# A minibinder against an arginine and its neighbouring tyrosines

An arginine in a surface loop, directly after a pair of tyrosines, was the landmark of this binding site. The target was a THIF-type NAD/FAD binding fold domain-containing protein from Lactococcus, and the binder was a 63-residue miniprotein with three helices.

Target sequence: MLWGKSLEEISKIKVMIWGCGTVGMAIVDNLAKMGVKNFLLIDSDIVEEKNIIAQSIYQKEDIGLKKVRVIKNYVEMLNIGEFNIEISDNFIKNEKEFKDNYQYYRSDFMVDCADAKNEELDIQFIKFAQQYDGVYLSTGYADDNDYIFKVSNDFDKFENFMRSNWGSSKKKYQLSSNRGVVIDSQLLGSLSARSIINHILGLDKEDRMLEINLLNLTMRNIPIE

Starting binder: MTPEERNAMVLRWLGRDVEQSGADPELVRLWAAIASALANPEATPDEIIALVRAFRRRLNEVR

Folding the sequences together gives this model.
């Protein structure tokens, strides 16, 4: 399937990553190894001891360093080609912070893995992605289920979907302290990267939510219509 | 980050698209127009966004 498509197409894609925690870094790692060469990495945090066991890139020697710097160096040291990686350690808490720093960064994918999520900020992120014909992807942990959203075209459909299926429920915007473990982040990272690659290659451009229950190992694919 | 740092990053970010297009003449022109607008204190965000959208449309044509 993927082997019948040009790696050249993938190498031209530009991906903005918001949040370089456990899921965000897994996405970067997978996409880099799949041939994505252009990343903008945004995270204001430093590596802490608690991060070491929750993911597979940060090491104890990295404690105290900016996450975005560590990930950039990691990807470049893979030595699998030339990467274009821009990093920013600004915290994005609202629309003004985004506009002041990033509103001119046309990207093909805007990947939202930020911890401090809310419906209004998500709506603005989708609008910014679509401003330059980009695709918004959001992934993270909810109460009983992990999730991946991919939204590429119709903001009104996304808003209606959220009100009908998830609404403004606090479940969507809460993260469990018990959920940031390495096996969950690797699964979400791999599936998110697969969704992005499938979109790039025209194998699946549908707007959808993937709902994942890791306790009973089920997945549900919900179209955003 | 400072406005100057942001502008430099934006131009590097968009410049990669120009390079990967084989220096498409219209993308070069739009890149230069964006650079000029970013350096112009009278340019509005909406004017700069319009240039970036035009840049994206041209990129879709040549990809």
């Amino acid at each position: 399937m993927l082997w019948g498509k040009s790696l050249e197409e993938i190498s031209k894609i530009k991906v903005m990553i918001w949040g370089c925690g456990t899921v965000g870094m897994a996405i970067v790692d997978n996409l880099a190894k799949m041939g994505v060469k252009n990343f903008l990495l945004i995270d204001s945090d430093i590596v802490e001891e608690k991060n070491i066991i929750a993911q597979s890139i940060y090491q104890k020697e990295d404690i105290g360093l900016k996450k975005v710097r560590v990930i950039k160096n990691y990807v470049e040291m893979l030595n699998i080609g030339e990467f274009n990686i821009e990093i920013s350690d600004n915290f994005i808490k609202n629309e003004k912070e985004f506009k002041d720093n990033y509103q001119y960064y046309r990207s093909d994918f805007m990947v939202d893995c930020a911890d401090a999520k809310n419906e209004e900020l998500d709506i603005q992120f989708i609008k910014f992605a679509q401003q330059y014909d980009g695709v918004y992807l959001s992934t993270g942990y909810a109460d009983d289920n992990d999730y991946i959203f991919k939204v590429s075209n119709d903001f009104d459909k996304f808003e209606n979907f959220m009100r009908s299926n998830w609404g403004s429920s606090k479940k969507k915007y809460q993260l469990s302290s018990n959920r940031g473990v390495v096996i969950d982040s690797q699964l979400l990272g791999s599936l998110s990267a697969r969704s992005i690659i499938n979109h790039i290659l025209g194998l699946d451009k549908e707007d959808r939510m993937l709902e994942i229950n890791l306790l009973n190992l089920t997945m549900r694919n919900i179209p955003i219509e | 980050m400072t406005p100057e740092e942001r502008n430099a990053m934006v131009l590097r970010w968009l410049g990669r698209d120009v390079e990967q297009s084989g220096a498409d003449p219209e993308l070069v022109r739009l890149w230069a127009a964006i650079a000029s607008a970013l350096a112009n204190p009278e340019a509005t965000p909406d004017e700069i966004i319009a240039l970036v959208r035009a840049f994206r449309r041209r990129l879709n044509e040549v990809r």

Every structure and binding outcome here was predicted by computer, and none was measured. Each step made one substitution in the best design so far and was compared with that design.

The landmark arginine was the target's R106, following Y104 and Y105. The binder's helix 1 ran past these residues and across the strands bearing K14, L40 and E86, while its helix 3 lay against the target's Q131 and Y132.

## The basic patch and the tyrosine rim

The first step was D17L, in helix 1, where the aspartate had formed salt bridges with the target's K14 and R106. The variant was predicted to bind far worse, and it had no reliable docked position. Leucine cannot balance a positive charge, so the likely problem was a nonpolar group facing a basic patch.

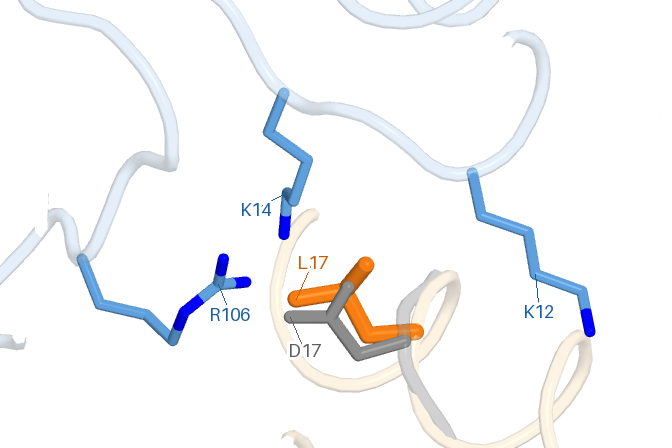
D17L laid onto the earlier design's pose, with the old side chain in gray, the new one in orange and target residues K12, K14 and R106 in blue. Throughout, dashed lines are the polar contacts of just the one model drawn; some don't hold up in repeat predictions, and the text doesn't count them.

L38N changed a helix 2 leucine that had rested against the target's Y104. A large predicted loss followed. Asparagine only grazed the ring, and a new backbone hydrogen bond between binder R6 and target Y105 did not compensate. The tyrosine probably needed a hydrophobic partner here.

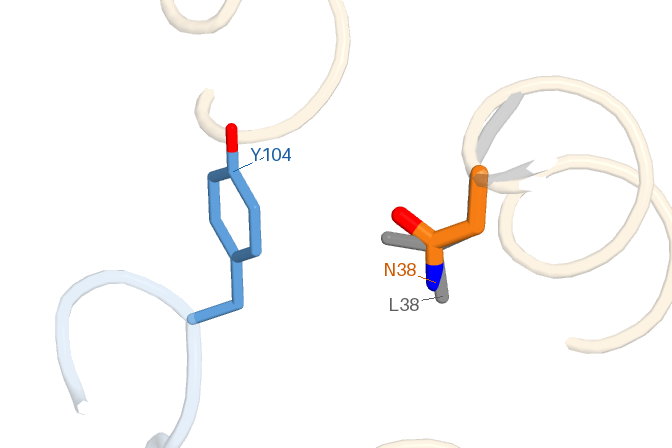
L38N beside target Y104.

In helix 3, N60H replaced an asparagine that had just brushed the target's D133. Predicted binding stayed about the same, and the substitution was not kept. Histidine made no lasting contact, and binder R56 stopped packing against target Y132, apparently at little cost.

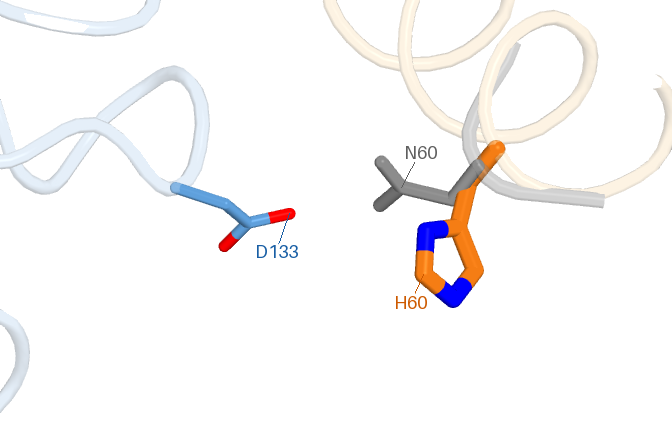
N60H near target D133.

Next came V52Y, at a helix 3 valine that had leaned on the target's Y132. This substitution was expected to reduce affinity sharply. No trustworthy arrangement of the complex emerged, so there were no new contacts to inspect. A large ring may simply not have fitted where a compact valine had sat.

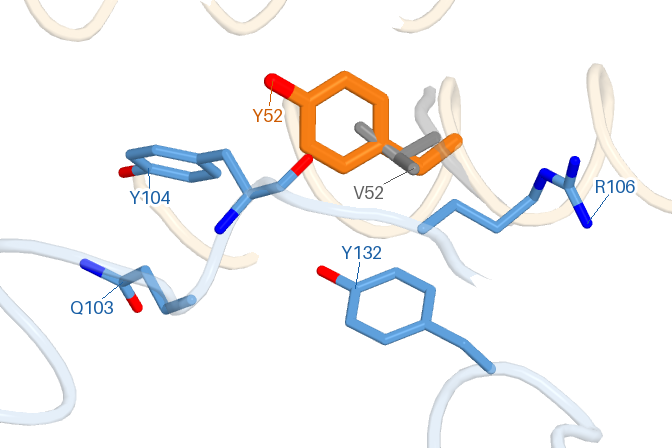
V52Y among target Q103, Y104, R106 and Y132.

## Helix 1 across the target's strands

M9R exchanged a methionine that had lain against the target's Y105. The result was a better predicted binder, and it became the best design so far. Arginine left the tyrosine and hydrogen-bonded to the backbone of target I87. Moving a long nonpolar side chain off Y105 may have mattered as much as the new bond.

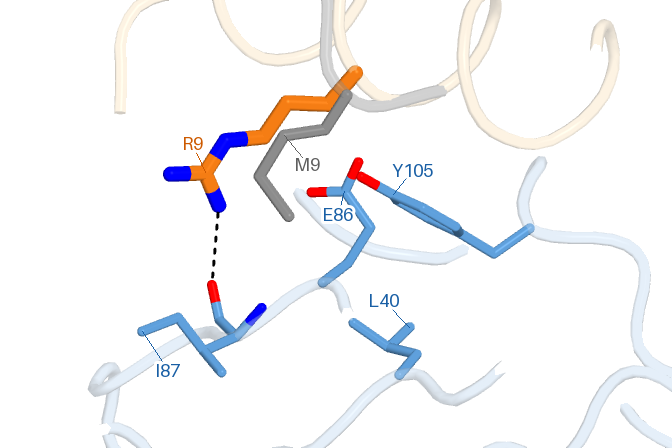
M9R with target L40, E86, I87 and Y105.

Further along the helix, R16M removed an arginine that had packed against the target's N84. There was no clear predicted gain or loss, so arginine stayed. Methionine made the same contact, suggesting that a long side chain sufficed without the charge. Elsewhere, binder V52 met target R106, and binder Q20 lost its hydrogen bond to the backbone of target S11.

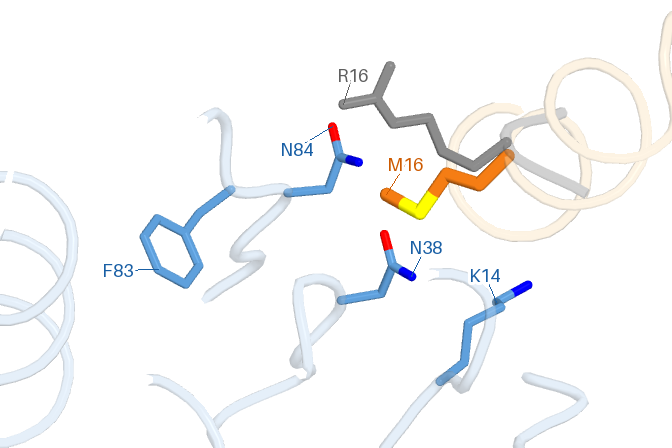
R16M near target K14, N38, F83 and N84.

W13F altered a tryptophan that had nestled among the target's K14, N38, F39, L40, E86 and Y105. Its backbone had hydrogen-bonded to K14, and its side chain to the backbone of R106. The phenylalanine version was a much poorer predicted binder. It kept the bond to K14 but lost N38, F39 and the bond to R106, while binder R56 came off target Y132. Phenylalanine is smaller and lacks the indole NH, and both differences plausibly counted.

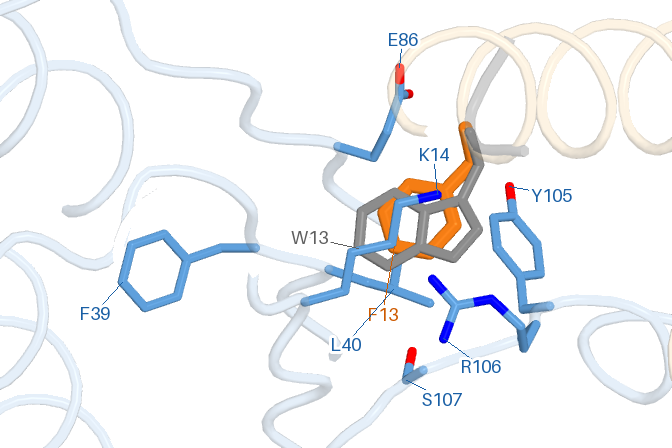
W13F among target K14, F39, L40, E86, Y105, R106 and S107.

## Around the arginine loop

S36A changed a helix 2 serine that had no regular contact with the target. Expected affinity was essentially unchanged, and the substitution was set aside. Alanine did not engage the target either, as one would anticipate away from the interface.

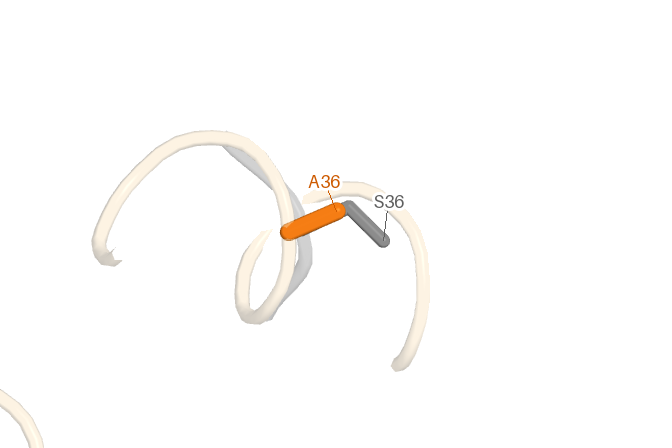
S36A, with no target residue close enough to draw.

R56H addressed a helix 3 arginine in a mixed environment. It had formed a salt bridge with the target's D108, hydrogen-bonded to the backbone of Y132 and packed against Y132 and R106, which put two positive charges close together. The variant was predicted to bind about equally well and was not adopted. Histidine kept the packing and the backbone bond, and it hydrogen-bonded to R106. Relief from repulsion may have been offset by the lost salt bridge or by the ring's bulk.

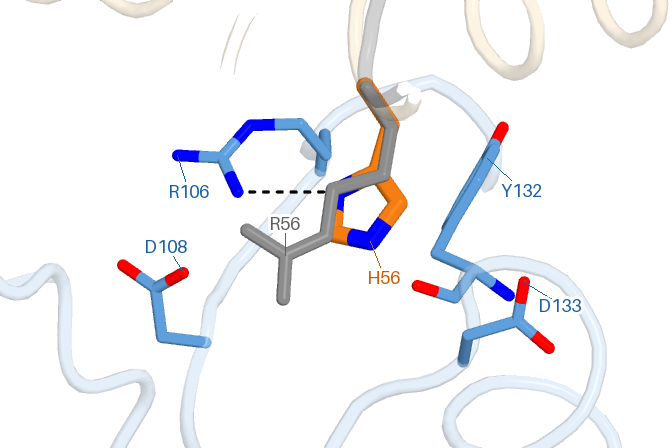
R56H with target R106, D108, Y132 and D133.

A turn earlier in the helix, R53K replaced an arginine that had hydrogen-bonded to the backbone of target Q131 and rested on Y132. Predicted affinity hardly moved, and arginine remained. Lysine lay against both residues without the hydrogen bond, which therefore seemed dispensable.

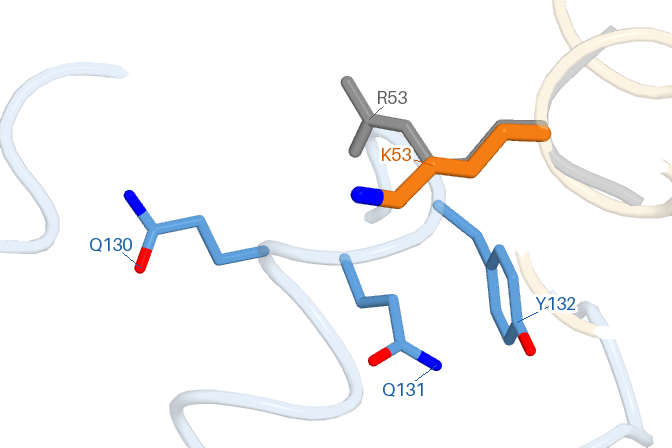
R53K beside target Q130, Q131 and Y132.

Back in helix 1, R9F removed the arginine that had bonded to the backbone of target I87. The predicted loss was large. Phenylalanine settled against target Y105, as methionine had, and binder R56 lost its packing on target Y132. A bulky nonpolar group beside Y105 again appeared unfavorable, although the lost hydrogen bond could also have contributed.

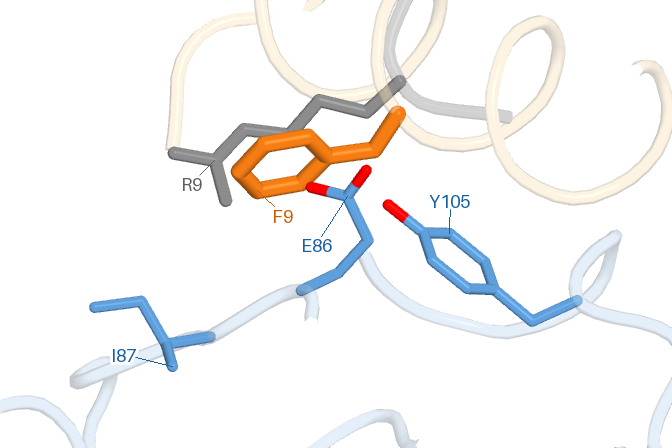
R9F with target E86, I87 and Y105.

R56S returned to the arginine that had bridged to target D108 and touched Y132 while sitting close to the like charge of R106. This substitution was expected to enhance affinity, and the design carrying both M9R and R56S became the best so far. Serine hydrogen-bonded to R106 and to the backbone of Y132. Target R106 also gained packing from binder V52 and a hydrogen bond from binder N60, while giving up its salt bridge to binder D17. Histidine had also removed the repulsion, with no predicted gain, so serine's small size probably helped R106 settle against helix 3.

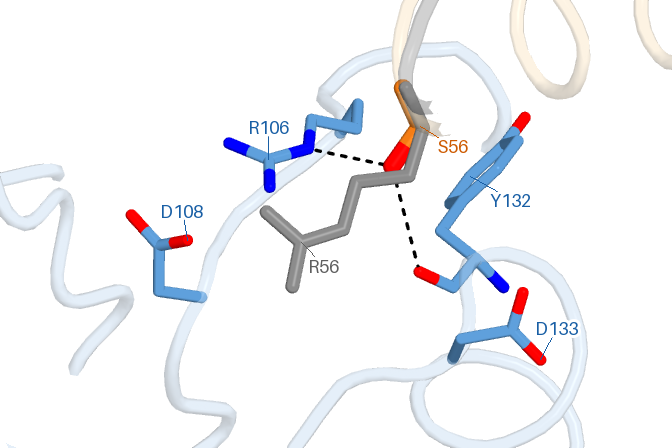
R56S with target R106, D108, Y132 and D133.

## The margins of the interface

R9A cut back the arginine that had reached the backbone of target I87. The variant was neither a better nor a poorer predicted binder, and R9 was retained. Alanine only skimmed target Y105, while binder M1 and R6 lost their packing on target N101 and Y104, respectively. The I87 bond thus looked optional, at least with S56 present, and the earlier predicted gain may have come largely from removing methionine.

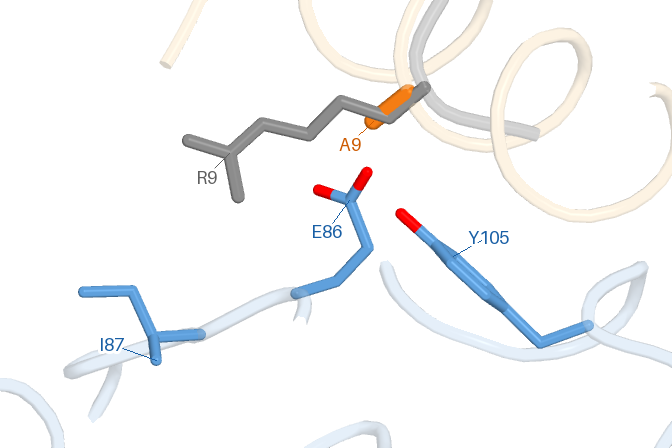
R9A near target E86, I87 and Y105.

At the binder's C-terminus, R63I replaced an arginine that had packed against target K12, hydrogen-bonded to its backbone and formed a salt bridge with D108, despite lying near R106. The variant was predicted to bind worse. Isoleucine kept only the packing on K12. The polar contacts had presumably been worth more than the nearby like charge cost.

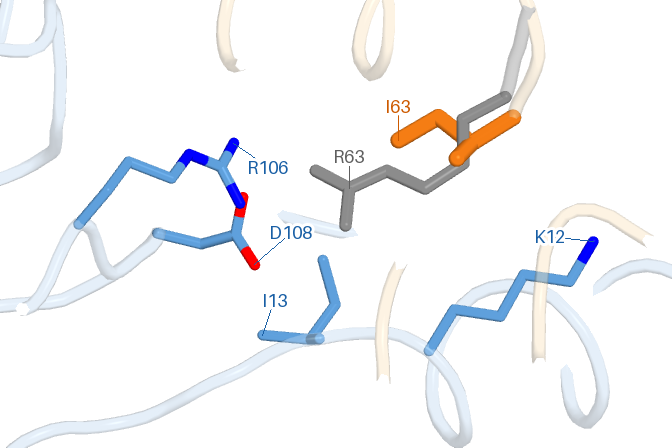
R63I among target K12, I13, R106 and D108.

Q20E put a negative charge on a helix 1 position that had touched the target's K12. Little changed in predicted binding, and glutamine was kept. Glutamate made only glancing contact with target S11, K12 and N38. No salt bridge formed, perhaps because water competed well at this edge.

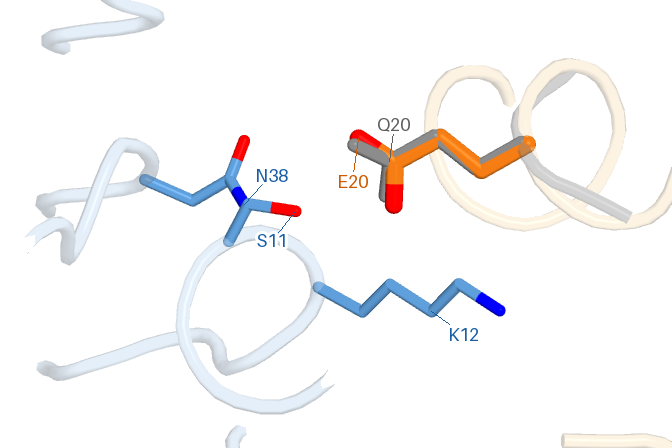
Q20E near target S11, K12 and N38.

R9F was then tried with S56 in place, again removing the arginine's bond to target I87. It gave a predicted loss, plain but smaller than before. The ring packed against target L40, E86 and Y105. Binder W13 gained a hydrogen bond to target S107, and binder M1 left target N101. Since alanine had been tolerated, the ring itself was the likelier problem, despite its added packing.

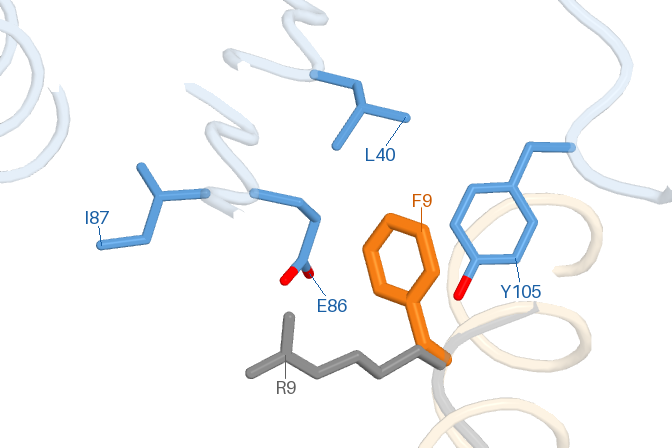
R9F with target L40, E86, I87 and Y105.

N60S shortened the asparagine that now hydrogen-bonded to the target's R106. The variant was expected to have much the same affinity and was not carried forward. Serine made no persistent contact, suggesting that this bond had added little to the predicted gain from R56S.

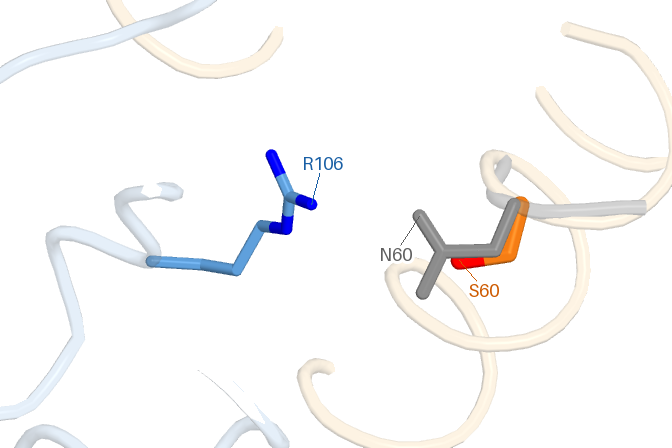
N60S near target R106.

R53T swapped out the arginine that had bonded to the backbone of target Q131 and lain on Y132. It too was predicted to bind about as well, and it was not kept. Threonine scarcely reached either residue, so even the packing that lysine had preserved appeared unnecessary.

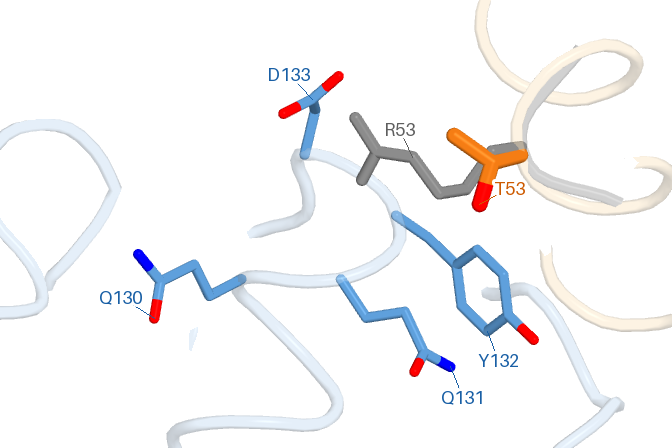
R53T with target Q130, Q131, Y132 and D133.

## What the site favored

The best design overall carried M9R and R56S. It was predicted to bind far better than the starting design, with a confidently modelled interface.

Final binder: MTPEERNARVLRWLGRDVEQSGADPELVRLWAAIASALANPEATPDEIIALVRAFSRRLNEVR

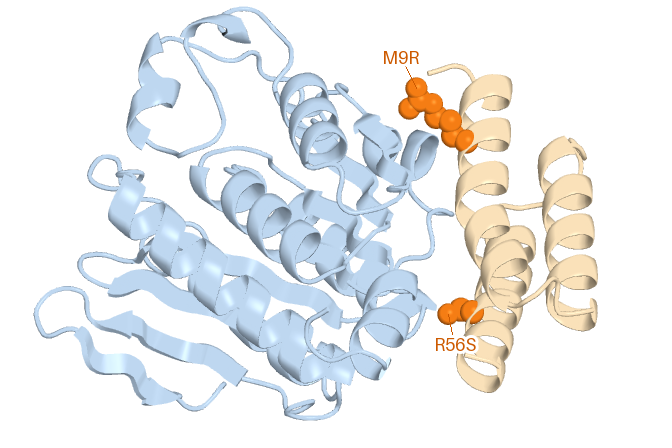
The whole final complex, with the target in pale blue, the binder in pale orange and the side chains changed by M9R and R56S as orange spheres.

The predictions favored an interface carried by binder positions 13, 17, 38 and 52. They preferred tryptophan at 13, spanning the target's strands and bonding to the R106 backbone, and an acidic residue at 17, paired with target K14. Position 38 suited a hydrophobic side chain against target Y104, and position 52 a compact one against Y132. Each of these preferences rested on a single replacement.

Around that core, the predictions favored a small polar residue at binder position 56, beside target R106, and arginine at 63, reaching target D108 and the K12 backbone. Position 9 did well with arginine or alanine, whereas positions 16, 20, 36, 53 and 60 tolerated the changes tried. The choices to avoid were a bulky nonpolar group at 9, a smaller ring at 13, a nonpolar residue at 17 or 63, a short polar one at 38, a large ring at 52 and a long positive side chain at 56.